Student: The target is an Lrp/AsnC family transcriptional regulator from Eubacteriales, possibly a single domain of it.

Target sequence: MEELLHILEKNARLPVEDIAAMMDKTPVEVAAMMDEAVEKGYIRGYEALVDWERAGVNLVEASIELHVSPRKSRGFDEIASVIASFDEVDSVLLMSGGYDLQVTIKGRSFQEIALFVAKRLSPLDDVLSTATSFVLRTYKRGGRMYQNEEADDRECTVL

Starting minibinder: SIREAIEILKDILKILFELLQELVKEQEKSGGKDKPLNKAIDIVDRLMEIVVEILRILQEIENQ

This is the structural model for those sequences.
């Protein structure tokens, strides 16, 4: 099972026959293991790693750092669950550093993100402060390199 | 220096976002009916877009 999960984490689009050959198993056995992995929640879902900027779609991506009051919350799970329930939210992480939660969100505009912070996050009783930073460029995500437009004079494609 | 300009623009972006949050709160109170306010929100959004684009350009120049 662990070997299958490592293979799928790197490329979930591999043909079952190829995965089976890599694991020295039959395609039927691998297909059953994949179904079990989803059923048991070892695999939470499948998604494409989309480079929206390259696809010509303008999205604003933000990272929001939250300080949360431990005294009002019985652990961070309650407040994290509330925040995770919002469809705009991509991730919620409990952090060991200088802030408590890291929240990532995508929006179509800065207005949309501002409304989310002002209406959904800041009014929560346990939220002491928010600090929002915007993604200027994505270099790598999900183990995949995102190629930015090159403004490099060292490019030697056509002379 | 280009690095100092980048840090100044990051601070400006933060200030614009704080302003935008206050403006969208006021827009909610007015039910979206305050046309001058709606226009101000769109202007601040556009300014933030411009600041982000300048930051991207300056970052590229520094990497040369």
């Amino acid at each position: 099972m662990e070997e299958l999960l490592h293979i799928l984490e790197k490329n979930a689009r591999l043909p079952v026959e190829d995965i089976a050959a890599m694991m020295d198993k039959t395609p039927v056995e691998v297909a059953a293991m994949m179904d079990e992995a989803v059923e048991k929640g070892y695999i939470r879902g499948y998604e494409a790693l989309v480079d929206w900027e390259r696809a010509g779609v303008n999205l604003v991506e933000a990272s929001i750092e939250l300080h949360v009051s431990p005294r009002k919350s019985r652990g961070f799970d309650e407040i994290a669950s509330v925040i995770a329930s919002f469809d705009e939210v991509d991730s919620v992480l409990l952090m060991s550093g200088g802030y408590d939660l890291q929240v990532t969100i995508k929006g179509r505009s800065f207005q949309e993100i501002a409304l989310f912070v002002a209406k959904r996050l800041s009014p929560l009783d346990d939220v002491l402060s928010t600090a929002t930073s915007f993604v200027l460029r994505t270099y790598k995500r999900g183990g995949r390199m995102y190629q930015n437009e090159e403004a490099d004079d060292r490019e030697c494609t056509v002379l | 220096s280009i690095r100092e300009a980048i840090e100044i623009l990051k601070d400006i972006l933060k200030i614009l976002f704080e302003l935008l949050q206050e403006l969208v709160k006021e827009q909610e109170k007015s039910g979206g009916k305050d046309k001058p306010l709606n226009k101000a929100i769109d202007i601040v959004d556009r300014l933030m877009e411009i600041v982000v684009e300048i930051l991207r350009i300056l970052q590229e120049i520094e990497n040369q």

Tutor: Every structure and every effect on binding here is computed by a prediction model rather than measured.

Student: In the first trial, should D45Y be considered a downgrade from the starting design?

Tutor: Yes, a large predicted downgrade. D45, on the binder's second helix, hydrogen-bonds to the backbone of target F110 and Q111, where a target helix begins. With tyrosine, no reliable bound arrangement emerges. A small carboxylate suits the exposed amides at a helix start, and a bulky ring probably cannot fit there.

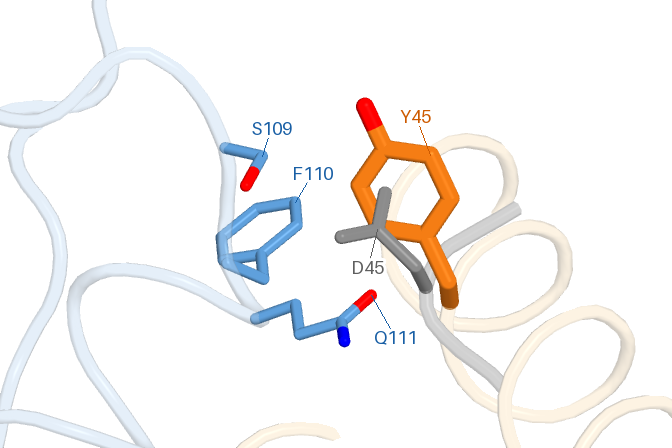
D45Y beside target S109, F110 and Q111, with the old side chain gray, the new one orange and target residues blue. Dashes in these pictures mark polar contacts in a single prediction; the text goes by what most predictions agree on, which may be fewer bonds.

Student: True or false: E60D makes the binder weaker.

Tutor: False; predicted binding barely shifts. Near the end of the second helix, either acid forms a salt bridge with target R137, so the shorter reach seems sufficient. The starting design remains the running best.

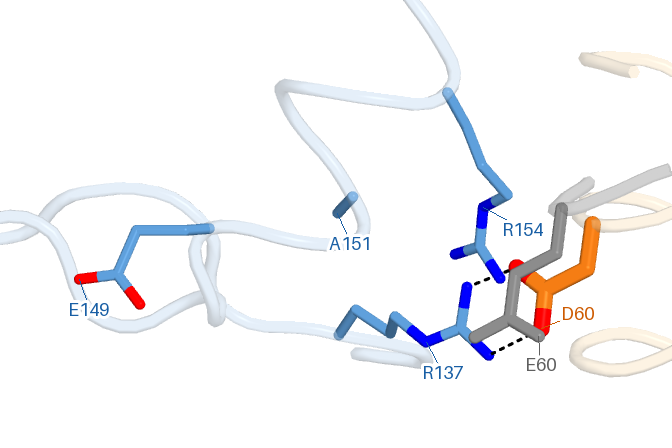
E60D with target R137, E149, A151 and R154.

Student: For F17Y, which way does binding move?

Tutor: Sharply downward, in the prediction. F17, on the first helix, nestles among target I113, A114, V117, T132 and F134. Tyrosine loses I113 and V117, and binder Q21 and K25 also lose their hold on the target helix. This largely nonpolar pocket apparently has trouble accommodating the added hydroxyl.

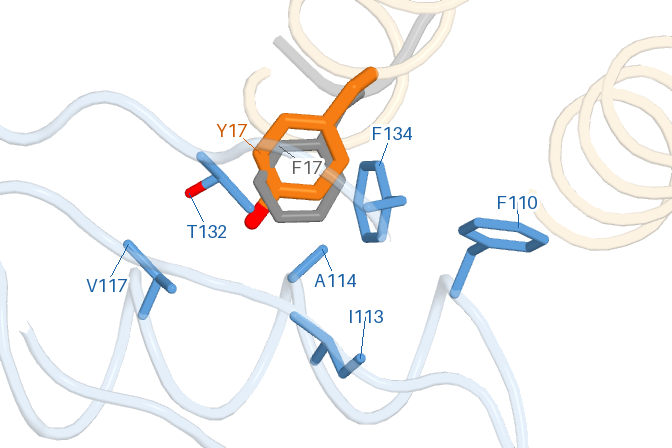
F17Y among target F110, I113, A114, V117, T132 and F134.

Student: How does Q21M alter the interaction?

Tutor: It leaves the modelled interaction essentially unaltered. Q21, a turn along from binder F17, rests against target A114 and V117. Methionine also reaches A118, but without a clear benefit, so it is not kept.

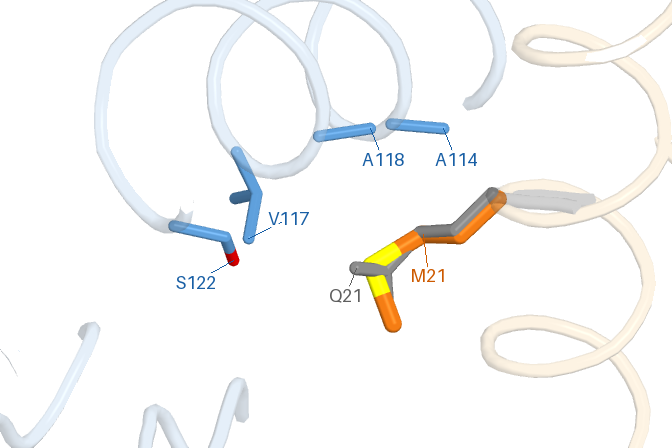
Q21M with target A114, V117, A118 and S122.

Student: Tell me plainly whether R56F helps or harms.

Tutor: It harms predicted binding. R56, on the second helix, hydrogen-bonds to the backbone of target L136. Phenylalanine lies against L136 and R137 but cannot make that bond, which suggests this loop is better served by a donor than by extra nonpolar contact.

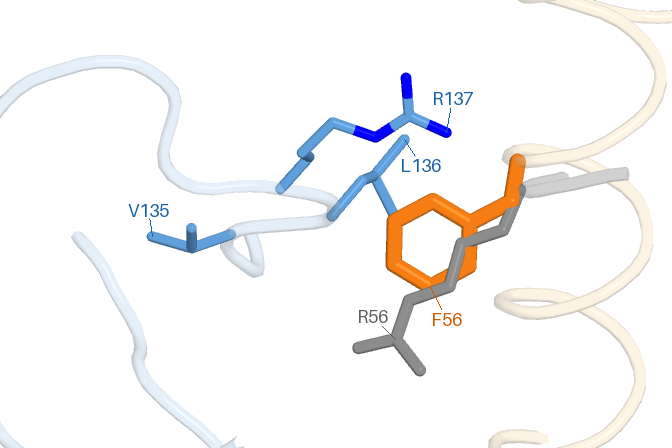
R56F beside target V135, L136 and R137.

Student: Is D42Q a downgrade from the running best?

Tutor: No, the prediction is essentially a lateral move. D42, on the second helix, hydrogen-bonds to target Q111. Glutamine finds no lasting partner, and binder D45 sits less closely against Q111. The D42 bond therefore looks dispensable, though the substitution offers no reason to keep it.

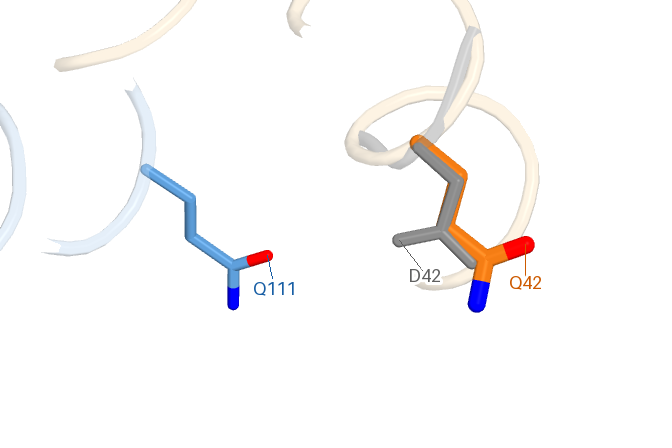
D42Q near target Q111.

Student: True or false: D45P weakens binding.

Tutor: True, it is predicted to become weaker. Proline only grazes target F110 and Q111, giving up the aspartate's backbone hydrogen bonds. Binder D42 also loses its bond to Q111, and E28 its contact with target L115. Proline may distort the binder's helix as well.

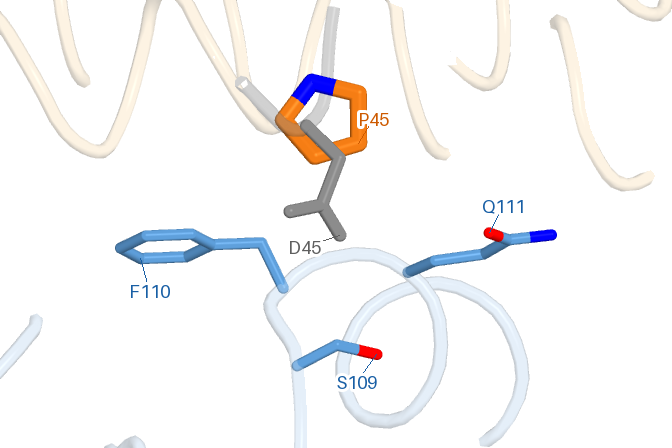
D45P beside target S109, F110 and Q111.

Student: In which direction does E28D move binding?

Tutor: Neither, by the prediction. E28, late in the first helix, touches target L115 and forms a salt bridge with K119. Aspartate keeps the bridge and leans on K119 instead of L115, apparently an even trade. The running best is unchanged.

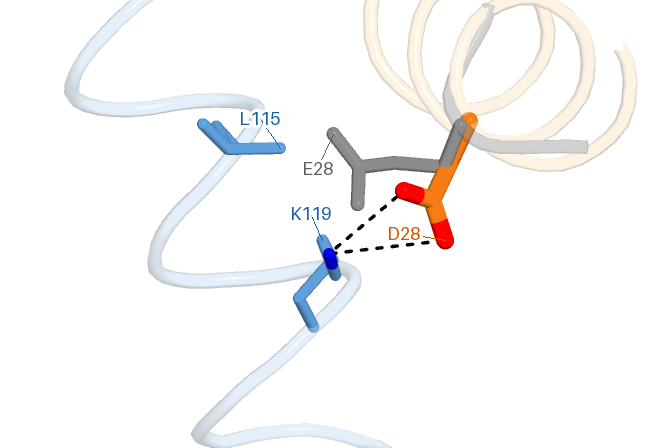
E28D with target L115 and K119.

Student: What does D45F do to the interaction?

Tutor: The predicted interaction is greatly diminished. The backbone bonds to target F110 and Q111 give way to no dependable binding arrangement, as with tyrosine. Every replacement so far removes the carboxylate, and the aromatic rings fare worse than proline, suggesting that bulk adds to the damage.

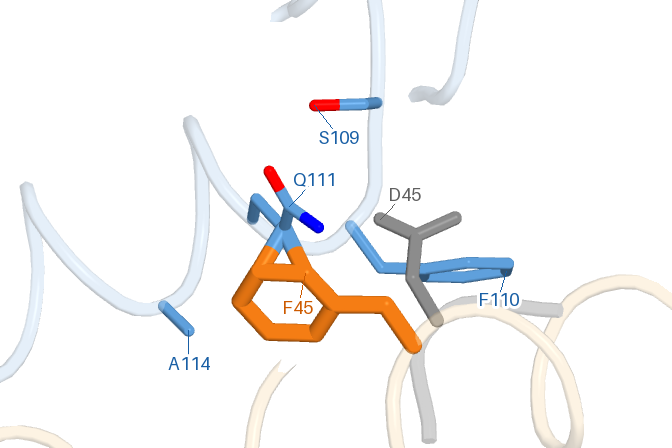
D45F near target S109, F110, Q111 and A114.

Student: Does F17H help or harm?

Tutor: It is expected to harm. Histidine keeps most of phenylalanine's neighbors and hydrogen-bonds to target T132, but loses V117. Binder Q21 gains target A118, while D42 and D45 loosen from Q111. Together with tyrosine, this suggests the pocket prefers a wholly nonpolar ring.

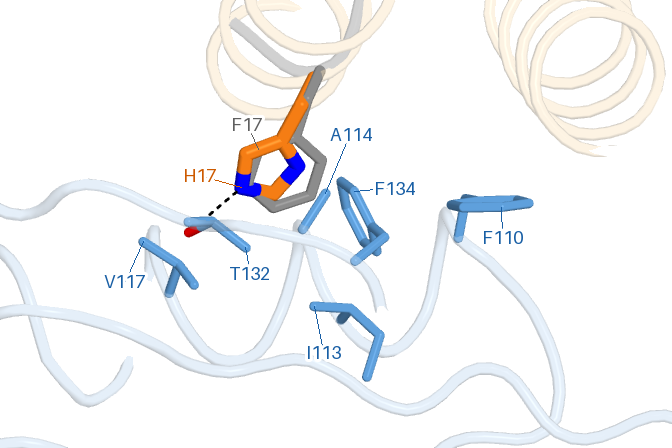
F17H among target F110, I113, A114, V117, T132 and F134.

Student: Should E49A count as a downgrade?

Tutor: No, its computed binding is about level. E49, midway along the second helix, lies against target F110, which alanine scarcely reaches. Binder D42 and D45 loosen from target Q111, and R56 pairs with the binder's own E53. The glutamate seems to contribute little, and the starting design stays.

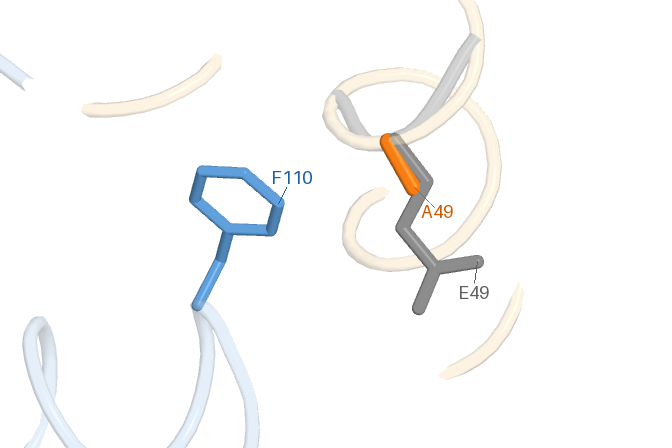
E49A beside target F110.

Student: True or false: Q21V makes a weaker binder.

Tutor: False, it is predicted to become stronger. Valine keeps target A114 and V117 and adds A118. Elsewhere, binder E28 loses its salt bridge with K119, and D45 swaps its bond to the F110 backbone for another to Q111. Methionine also reaches A118 without improving anything, so that contact alone is no explanation; valine's compact shape may suit this shallow, nonpolar surface better. Q21V becomes the running best.

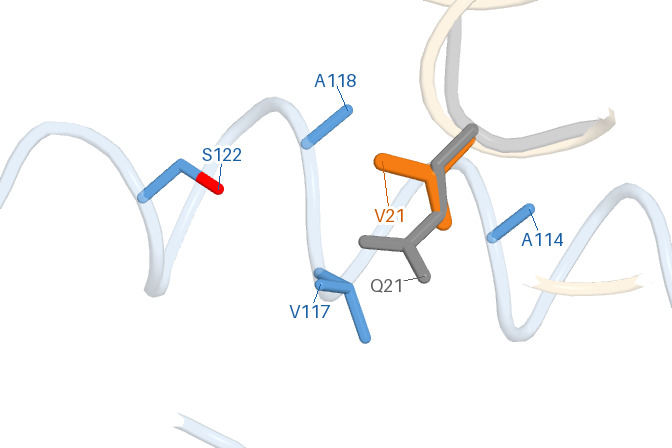
Q21V with target A114, V117, A118 and S122.

Student: With E28I added to that, which way does binding go?

Tutor: Upward: predicted binding improves. In the running best, E28 touches target L115 but no longer pairs with K119. Isoleucine keeps the L115 contact and is plausibly a better partner for leucine than either acid. Binder D45 also returns to its original bonding with the F110 backbone. The running best is now Q21V+E28I.

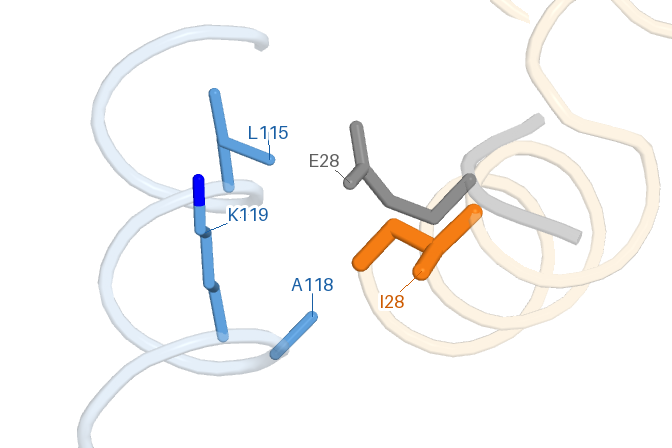
E28I with target L115, A118 and K119.

Student: How does E49Y change the interaction?

Tutor: The computed interaction stays much the same. Tyrosine retains target F110, reaches target V60 and hydrogen-bonds to the R108 backbone. However, binder V21, I28 and D45 lose their close fit to A118, L115 and F110, respectively. The gains and losses may cancel, and E49 stays.

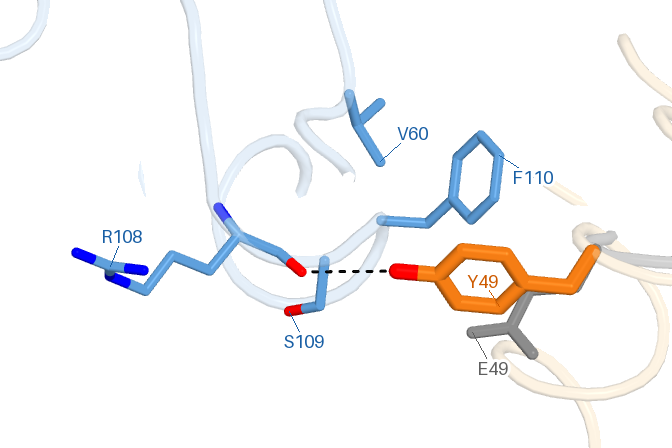
E49Y with target V60, R108, S109 and F110.

Student: Does L55I help or harm?

Tutor: Neither, really, according to the prediction. Both isomers reach from the second helix to target L136, so either branching pattern seems acceptable. Binder V21 slips from target A118 and D45 sits less snugly on F110, at no evident cost. L55 is retained.

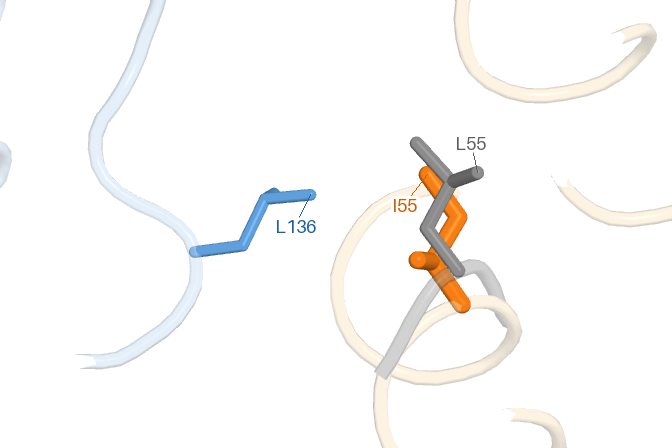
L55I beside target L136.

Student: Would Q59T be a downgrade?

Tutor: No, it is modelled as a sideways step. Q59, late in the second helix, only brushes target L136. Threonine hydrogen-bonds to target R137, and binder R56 gains a backbone hydrogen bond with R137 too. Such bonds at the interface's edge may gain little over bonds to water. It is not carried forward.

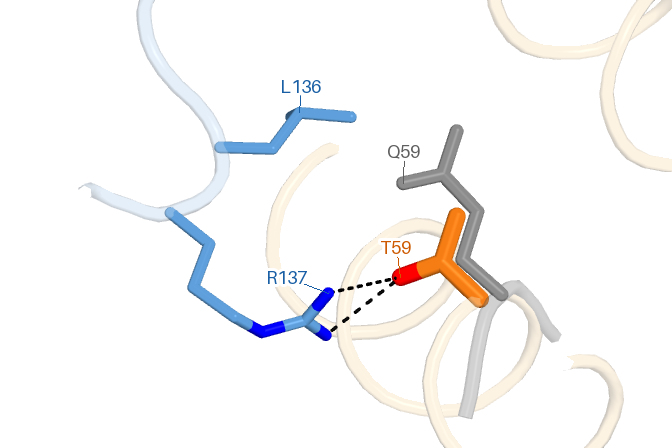
Q59T with target L136 and R137.

Student: True or false: M48F weakens the binder's hold on the target.

Tutor: True, and the predicted loss is large. M48, on the second helix, fits against target F110 and F134. Phenylalanine touches both, but binder L13 loses F134, V24 loses A114 and D45 sits less closely on F110. The rigid ring probably props the surfaces apart where flexible methionine adapts.

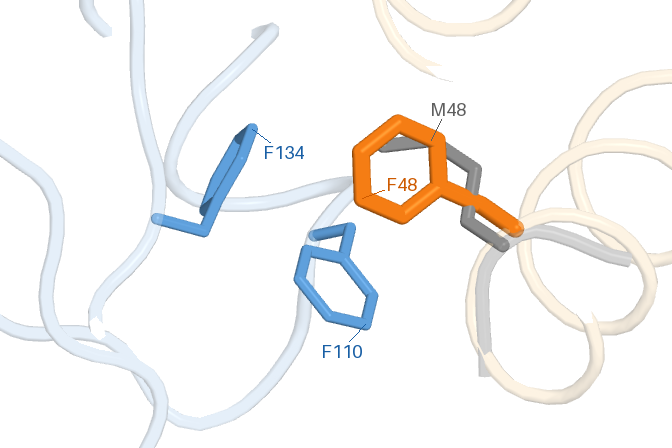
M48F with target F110 and F134.

Student: Which design is best overall?

Tutor: Q21V+E28I, which is predicted to bind far better than the starting design, with a confidently modelled interface.

Final sequence: SIREAIEILKDILKILFELLVELVKEQIKSGGKDKPLNKAIDIVDRLMEIVVEILRILQEIENQ

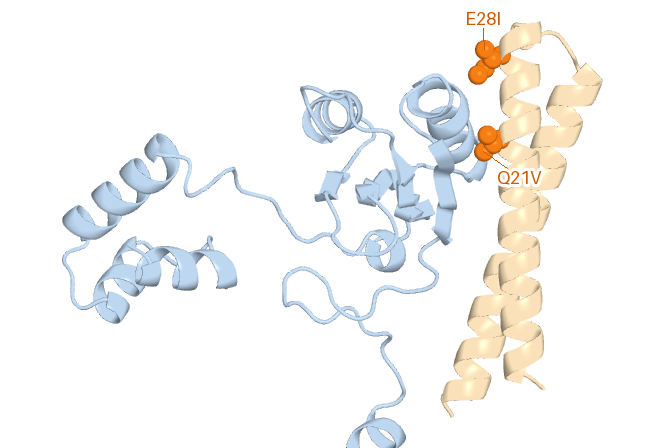
The whole final complex, with the target pale blue, the binder pale orange and the side chains at substitutions Q21V and E28I as orange spheres.

Student: So what does this target want from a binder?

Tutor: The predictions favor a close nonpolar fit to the target's helix from F110 to A118 and the nearby F134 and L136. On the binder, that means phenylalanine at 17, flexible methionine at 48, compact valine at 21 and isoleucine at 28. Binder L13, L20, V24 and V52 fill out this surface, though no trial tests them.

The polar contacts that appear to matter most reach the target's backbone: binder D45 to F110 and Q111, and R56 to L136. Binder positions 42, 49, 55, 59 and 60 tolerate the substitutions tried, without gaining from them. The predictions argue against polar rings at 17, aromatics or proline at 45, and phenylalanine at 48 or 56.